Q: Which surface of the target does the binder cover?

A: The binder, a nanobody, covers a strand and the neighbouring helix of an acylphosphatase from Planctomycetota. Every structure and binding effect here is a computed prediction, not a measurement.

Q: The target sequence is: MIVSKRVVYSGRVQGVGFRYATQELADGFAVAGYVRNLPNGQVEVVAQGAPEEVEAFLAAIARRMTGYIGETSVHDVPAEDFKGFRIRH

The starting nanobody, numbered sequentially rather than by an antibody scheme, is: QVQLVESGGGSVQAGGSLRLSCAASGYIVKEPNGGWFRQAPGKEREGVAALEWTSYTNYYADSVKGRFTVSLDNAKNTVYLQMNSLKPEDTALYYCAAIILPNIRHKQRLEFTYWGQGTQVTVSA

Backbone model:
């Protein structure tokens, strides 16, 4: 089973290495998708893979960025044909 | 003992936005799970949105998808509901709820143990 989740982070999340930390973490998990800055100062992550891989990846982001993340929201989204996990601009 | 306090309700015109907050007190939760329900006069209470922190399991009623967003701030033990593009049919008493038993993983079966008093949302045509 494959899930695809769109997670939006608010807080002190841009300009702090969030996107690069997220891409580095993704190398340790079987996930595809992307991370990007949103114009309103939030960060968007789309993560796709087996449910346990996506959960573990998102938990790793939360731990790595402890103190930077304020609010988190999550939506299930349709699966896409992603090529790995990339930073989008 | 858990005390839930809702705030942020009020009156707006259709197309407007409101943001509800639910703060928990008397209960220490590292990874809060929470959800929002609503009840309009003469109707049954319905689930609106929910989020489980540890599994990232989420739920949105079809009537609010794309318009409402539930979010959590773990450091503040606070659950939010951002309501955009409000319609008169969104008029209801809105309740937050907290989970002591983590059943949110079953999207069809959400069980909540503590409830707030509710905050009124009124949307004028």
């Amino acid at each position: 089973m494959i899930v695809s989740k769109r997670v939006v982070y608010s807080g002190r999340v841009q300009g702090v290495g969030f996107r690069y930390a997220t891409q580095e973490l993704a190398d340790g998990f079987a996930v595809a998708g992307y991370v990007r800055n949103l114009p309103n100062g939030q960060v968007e992550v789309v993560a796709q893979g087996a449910p346990e891989e996506v959960e573990a990846f998102l938990a790793a982001i939360a731990r790595r960025m402890t103190g930077y993340i304020g609010e988190t929201s999550v939506h299930d989204v349709p699966a896409e044909d992603f090529k790995g996990f990339r930073i989008r601009h | 003992q858990v005390q839930l306090v809702e705030s942020g309700g009020g009156s707006v015109q259709a197309g407007g936005s409101l943001r509800l907050s639910c703060a928990a007190s008397g209960y220490i939760v590292k990874e809060p799970n929470g959800g929002w329900f609503r009840q309009a006069p003469g109707k049954e209470r319905e689930g609106v949105a929910a989020l489980e922190w540890t599994s990232y399991t989420n739920y949105y009623a079809d009537s609010v998808k794309g318009r409402f967003t539930v979010s959590l701030d773990n450091a503040k033990n606070t659950v939010y509901l951002q309501m955009n593009s409000l319609k008169p049919e969104d008029t209801a008493l809105y309740y937050c709820a907290a989970i002591i038993l983590p059943n949110i993983r079953h999207k069809q079966r959400l069980e909540f143990t503590y409830w707030g008093q509710g905050t009124q949302v009124t949307v004028s045509a």

How do they meet?

A: The nanobody's framework runs along target residues G70 to H75. Its CDR2 loop touches the same strand, out to target D76, and reaches target K5 and the helix at L58.

Q: Round one is W53P+Y56D+N58S. Binder W53 rests on target T72. Y56 lies against target L58 and V74, hydrogen-bonding to K5 through its own backbone and to the backbone of L58. N58 contacts target V74 and H75 and hydrogen-bonds to D76. What happens?

A: Predicted affinity falls sharply, and no reliable pose emerges. Losing two aromatic rings and putting a charge beside hydrophobic residues probably both hurt.

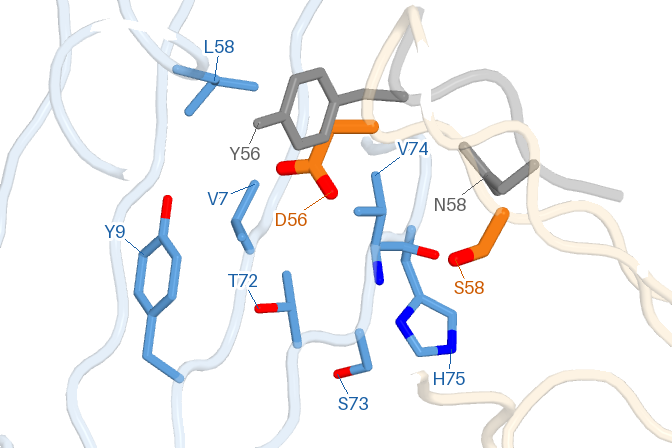
Y56D and N58S overlaid on the starting pose near target L58, V74 and H75, with old side chains gray, new ones orange and target residues blue. The close-ups each come from a single predicted structure, whose polar contacts are dashed; the text follows the consensus of the predictions, so the two can differ.

Q: Round two is S55Q+Y56T+N58L, where S55 only grazes target K5 and E55.

A: This is a far poorer predicted binder, with no dependable placement. Threonine offers less surface than tyrosine, and leucine's side chain cannot hydrogen-bond to target D76; either could matter.

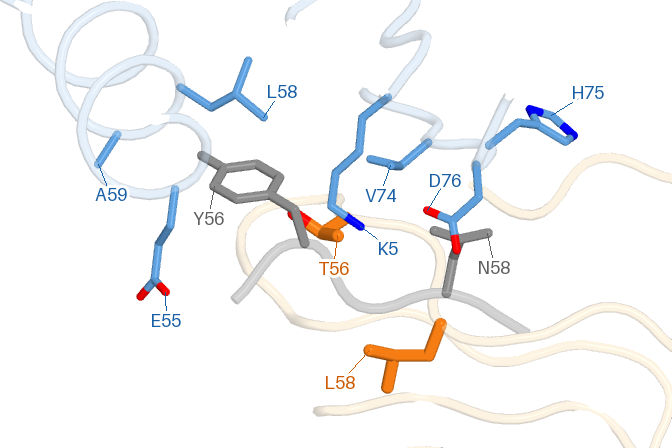
Y56T and N58L overlaid on the starting pose near target L58, V74 and D76.

Q: What about L51Y+Y56N+N58L? Binder L51 leans on target V74.

A: Predicted binding is greatly reduced and the pose is uncertain. All three replaced residues touch target V74, so the packing around it may be disrupted.

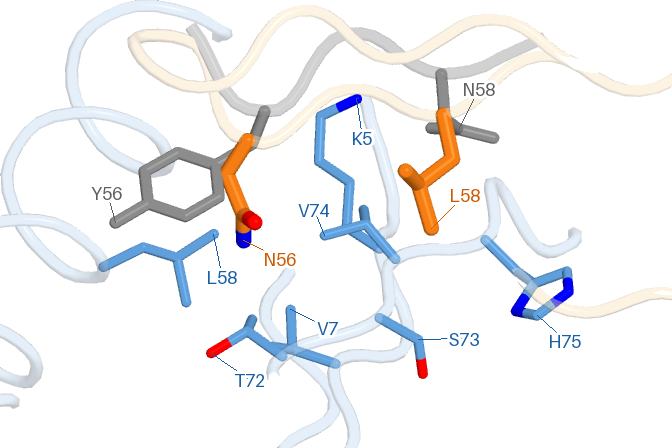
Y56N and N58L overlaid on the starting pose near target L58 and V74.

Q: Round four tries T54L+S55D+N58D. T54 just brushes target E55.

A: It is predicted to bind much worse, without a settled pose. The added negative charges may be repelled by target E55 and D76.

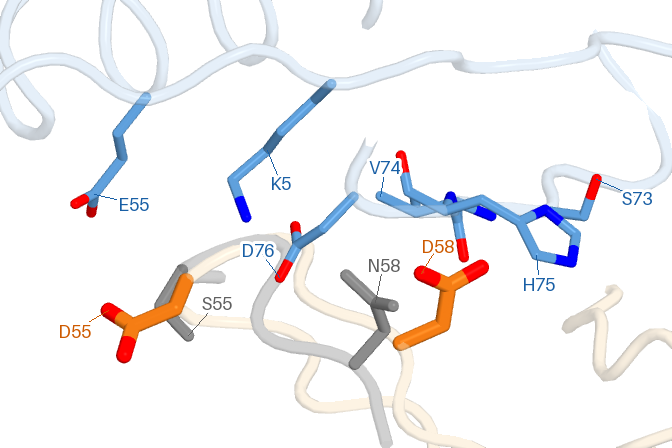
S55D and N58D overlaid on the starting pose near target E55 and D76.

Q: Next comes W53Y+T54K+T57Q, replacing the ring on target T72 and two residues that skim target E55 and K5, respectively.

A: Predicted affinity rises, and this becomes the current lead. Y53 and Q57 make no lasting contact, and K54 only brushes target E55. Lysine may suit that acidic neighbour, but the contacts don't explain the gain.

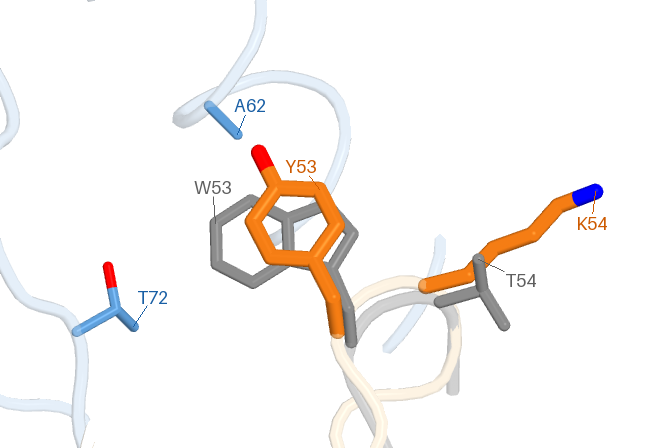
W53Y and T54K with target A62 and T72.

Q: Round six applies N58T+N103R+E111S to that lead. N58 bonds to target D76, while the two CDR3 residues have no stable contact.

A: Predicted binding is reduced. T58 keeps target V74 but loses H75 and D76, and binder Y60 loses its hydrogen bond to target H75. The CDR3 replacements make no stable contact either, so N58T is the likeliest cause, though it isn't isolated.

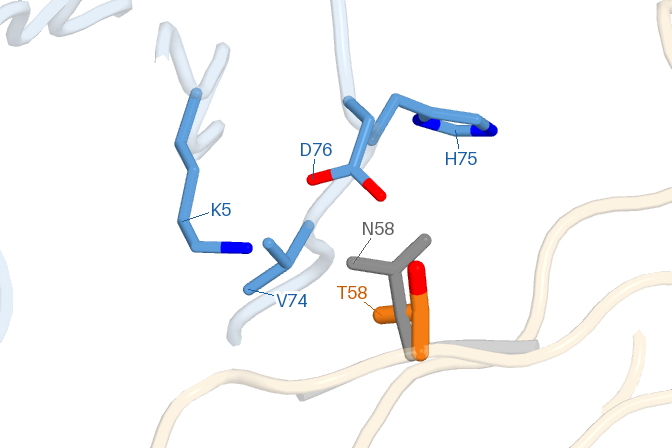
N58T with target V74, H75 and D76.

Q: And K54R+Y56W+N58R? These positions meet target E55 lightly, L58 and V74, and V74 through D76, respectively.

A: The variant is a much poorer predicted binder and cannot be placed reliably. Arginine may be too long for asparagine's spot, although three simultaneous changes obscure the cause.

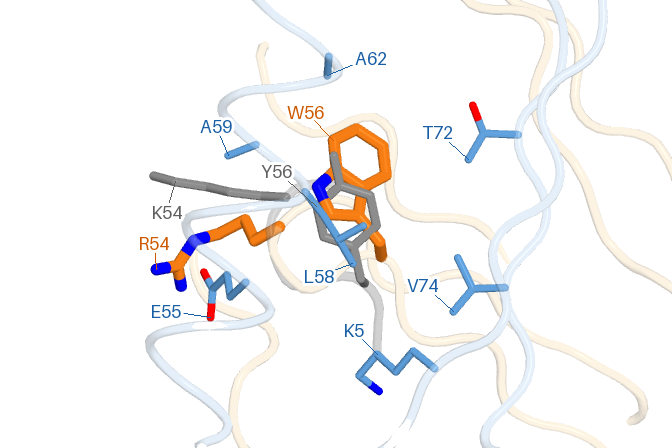
Y56W and K54R overlaid on the lead's pose near target E55, L58 and V74.

Q: Round eight, L51I+Y56H+N58R, changes three residues surrounding target V74.

A: Predicted affinity drops steeply, leaving no trustworthy pose. N58R is again suspect, and histidine may cover the hydrophobic patch less well than tyrosine.

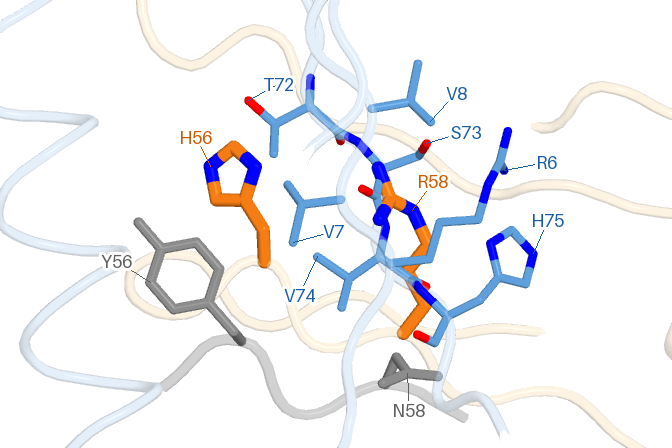
Y56H and N58R overlaid on the lead's pose near target V74 and H75.

Q: How does L51F+Y53H+Y56R fare? L51 and Y56 share target V74, and Y53 has no regular partner.

A: It is predicted to bind far worse, with its position unresolved. Even with N58 intact, a charge beside target L58 or a ring at binder position 51 may fit badly.

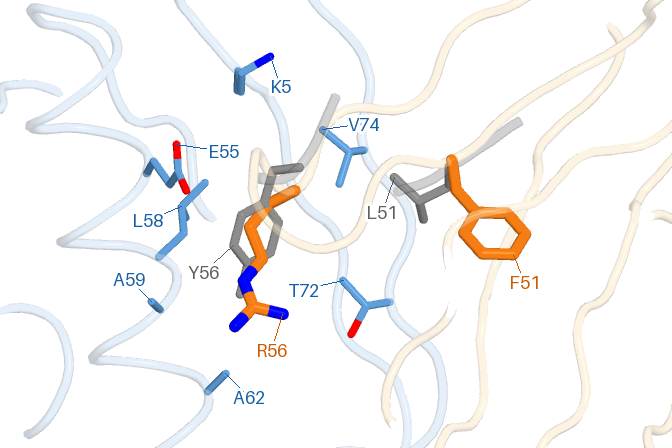
Y56R and L51F overlaid on the lead's pose near target L58 and V74.

Q: Round ten is L51Y+S55T+Y56T. Besides the two residues on target V74, it changes S55, which now skims only target E55.

A: Predicted binding is heavily reduced, with no credible pose. Moving the ring from position 56 to 51 plausibly uncovers target L58 while crowding V74.

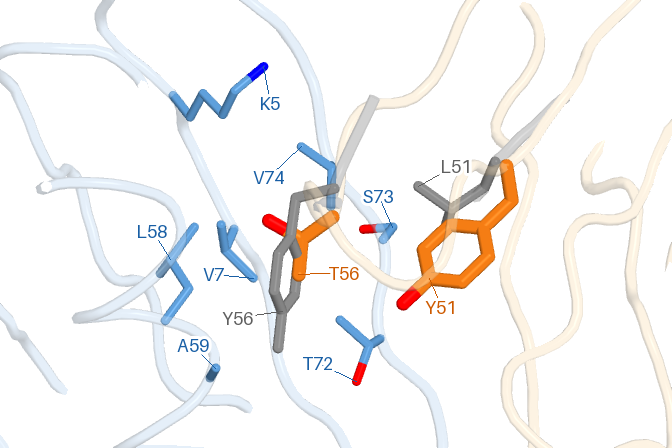
Y56T and L51Y overlaid on the lead's pose near target L58 and V74.

Q: L51I+S55T+Y56W changes the same positions, facing target V74, E55 and L58. What follows?

A: It is a better predicted binder and becomes the current lead. I51 touches target S73 as well as V74, and T55 settles against target E55. W56 spans target L58, T72 and V74, without tyrosine's hydrogen bonds. Broader packing probably compensates, though no single change can take the credit. Each appeared in an earlier losing combination, so its companions there may have been the problem.

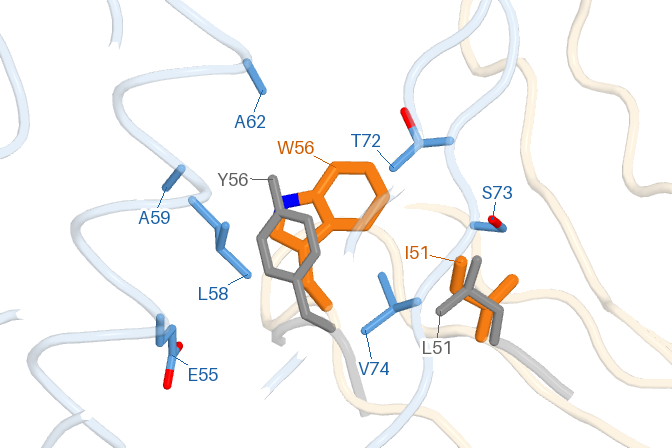
Y56W and L51I with target L58, T72, S73 and V74.

Q: Round twelve makes I51V+W56Y+N58H on the new lead. I51 touches target S73 and V74, W56 covers L58, T72 and V74, and N58 bonds to D76.

A: Predicted affinity falls a long way, and the pose is unreliable. Earlier leads accommodate Y56, so the shorter V51 or bulkier H58 seems more likely responsible.

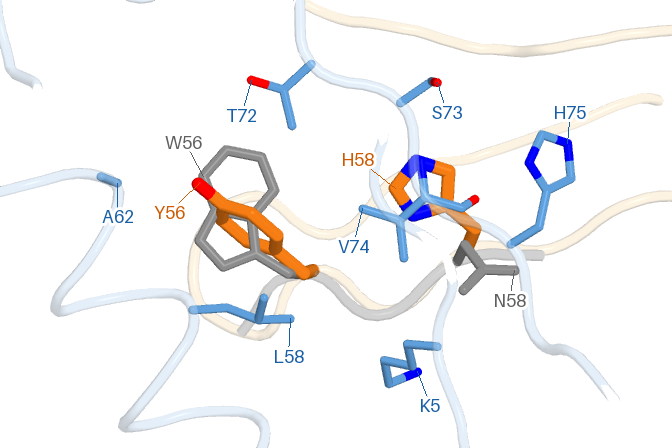
W56Y and N58H with target L58, V74 and H75.

Q: Then I51D+T55A+N58R, at the contacts with target V74, E55 and D76?

A: Predicted binding is much reduced, with no clear placement. Burying aspartate against target V74 is probably costly, and alanine offers target E55 less surface.

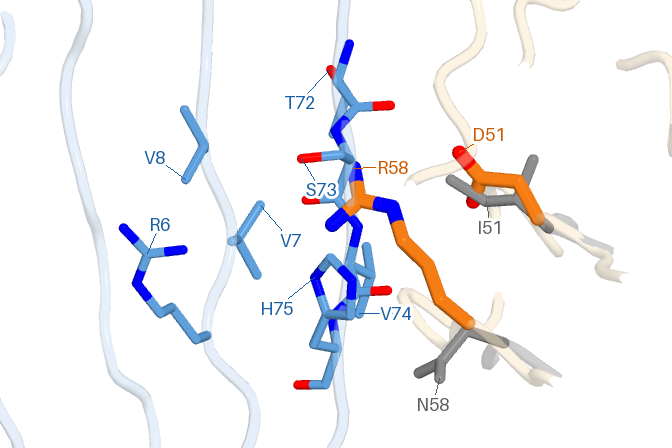
N58R and I51D overlaid on the lead's pose near target S73, V74 and H75.

Q: Round fourteen is I51L+K54Q+W56L. I51 and W56 flank target V74, while K54 now grazes target A59.

A: This one is predicted to bind far worse, though it keeps a pose. L56 touches the same residues as tryptophan, and Q54 still grazes target A59. L51 loses target S73, and binder N58 slips off target H75. Leucine may reach tryptophan's partners without filling the space between them.

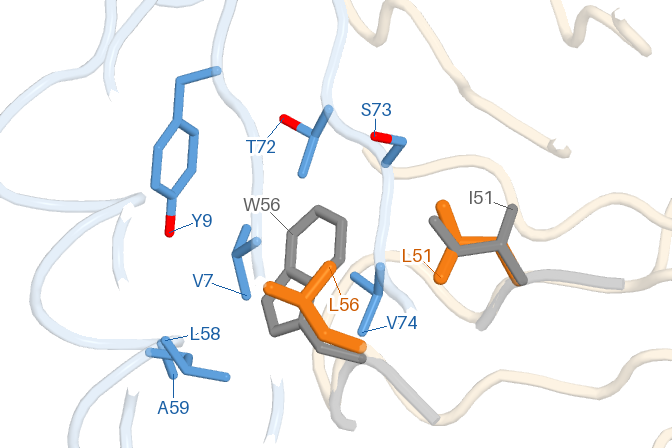
W56L and I51L with target L58, T72, S73 and V74.

Q: What of I51V+T55D+N58L, replacing residues against target S73, E55 and D76?

A: It is a far poorer predicted binder, lacking a convincing pose. Aspartate may repel target E55, while leucine gives up the side-chain bond to target D76.

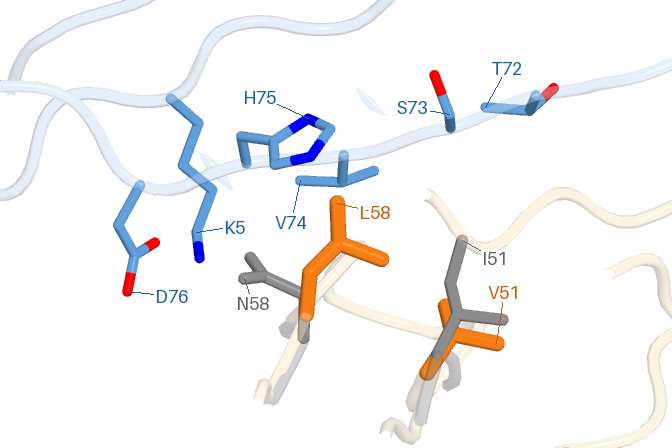
N58L and I51V overlaid on the lead's pose near target V74 and D76.

Q: Round sixteen puts I51R+T55K+N58H at those same contacts.

A: Predicted affinity falls markedly, and no firm pose appears. Lysine could complement target E55, but a long, charged arginine at target V74 may outweigh that, as may losing N58.

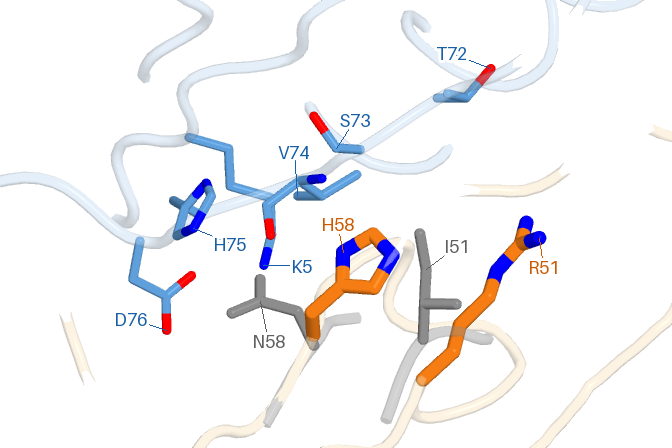
N58H and I51R overlaid on the lead's pose near target V74 and D76.

Q: And I51L+T55V+N58R, again facing target V74, E55 and D76?

A: Predicted binding is greatly reduced and the placement is doubtful. The first two changes are conservative, which points toward N58R.

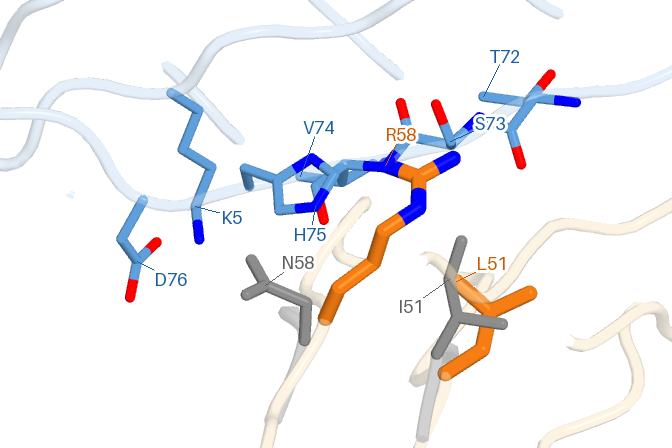
N58R and I51L overlaid on the lead's pose near target V74, H75 and D76.

Q: Which design is best overall?

A: The round eleven lead, carrying L51I+W53Y+T54K+S55T+Y56W+T57Q. It is predicted to bind better than the start, with moderate confidence in the interface.

Its sequence is: QVQLVESGGGSVQAGGSLRLSCAASGYIVKEPNGGWFRQAPGKEREGVAAIEYKTWQNYYADSVKGRFTVSLDNAKNTVYLQMNSLKPEDTALYYCAAIILPNIRHKQRLEFTYWGQGTQVTVSA

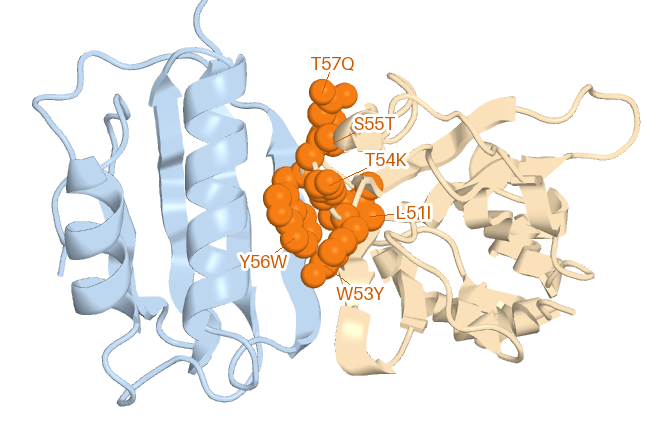
The final complex, with the target pale blue, the binder pale orange and changed side chains as orange spheres.

Q: What does this target want from a binder?

A: The predictions favor a large aromatic residue at binder position 56, covering target L58 and V74. The best combination has tryptophan there, isoleucine at 51 against target S73 and V74, and threonine at 55 against target E55. They also favor asparagine at 58, bonded to target D76: every variant replacing it is a poorer predicted binder, although none changes it alone.

The framework contacts persist but are never varied. Binder R19 forms a salt bridge with target E71, which S71 and Y80 also contact. Binder Y60 and T69 hold target H75, binder D73 rests on target G70, and binder L72 pairs backbones with target T72.

Judging from combined changes, the predictions argue against small or charged residues at 56, rings or charges at 51, and acidic side chains facing target E55 or D76.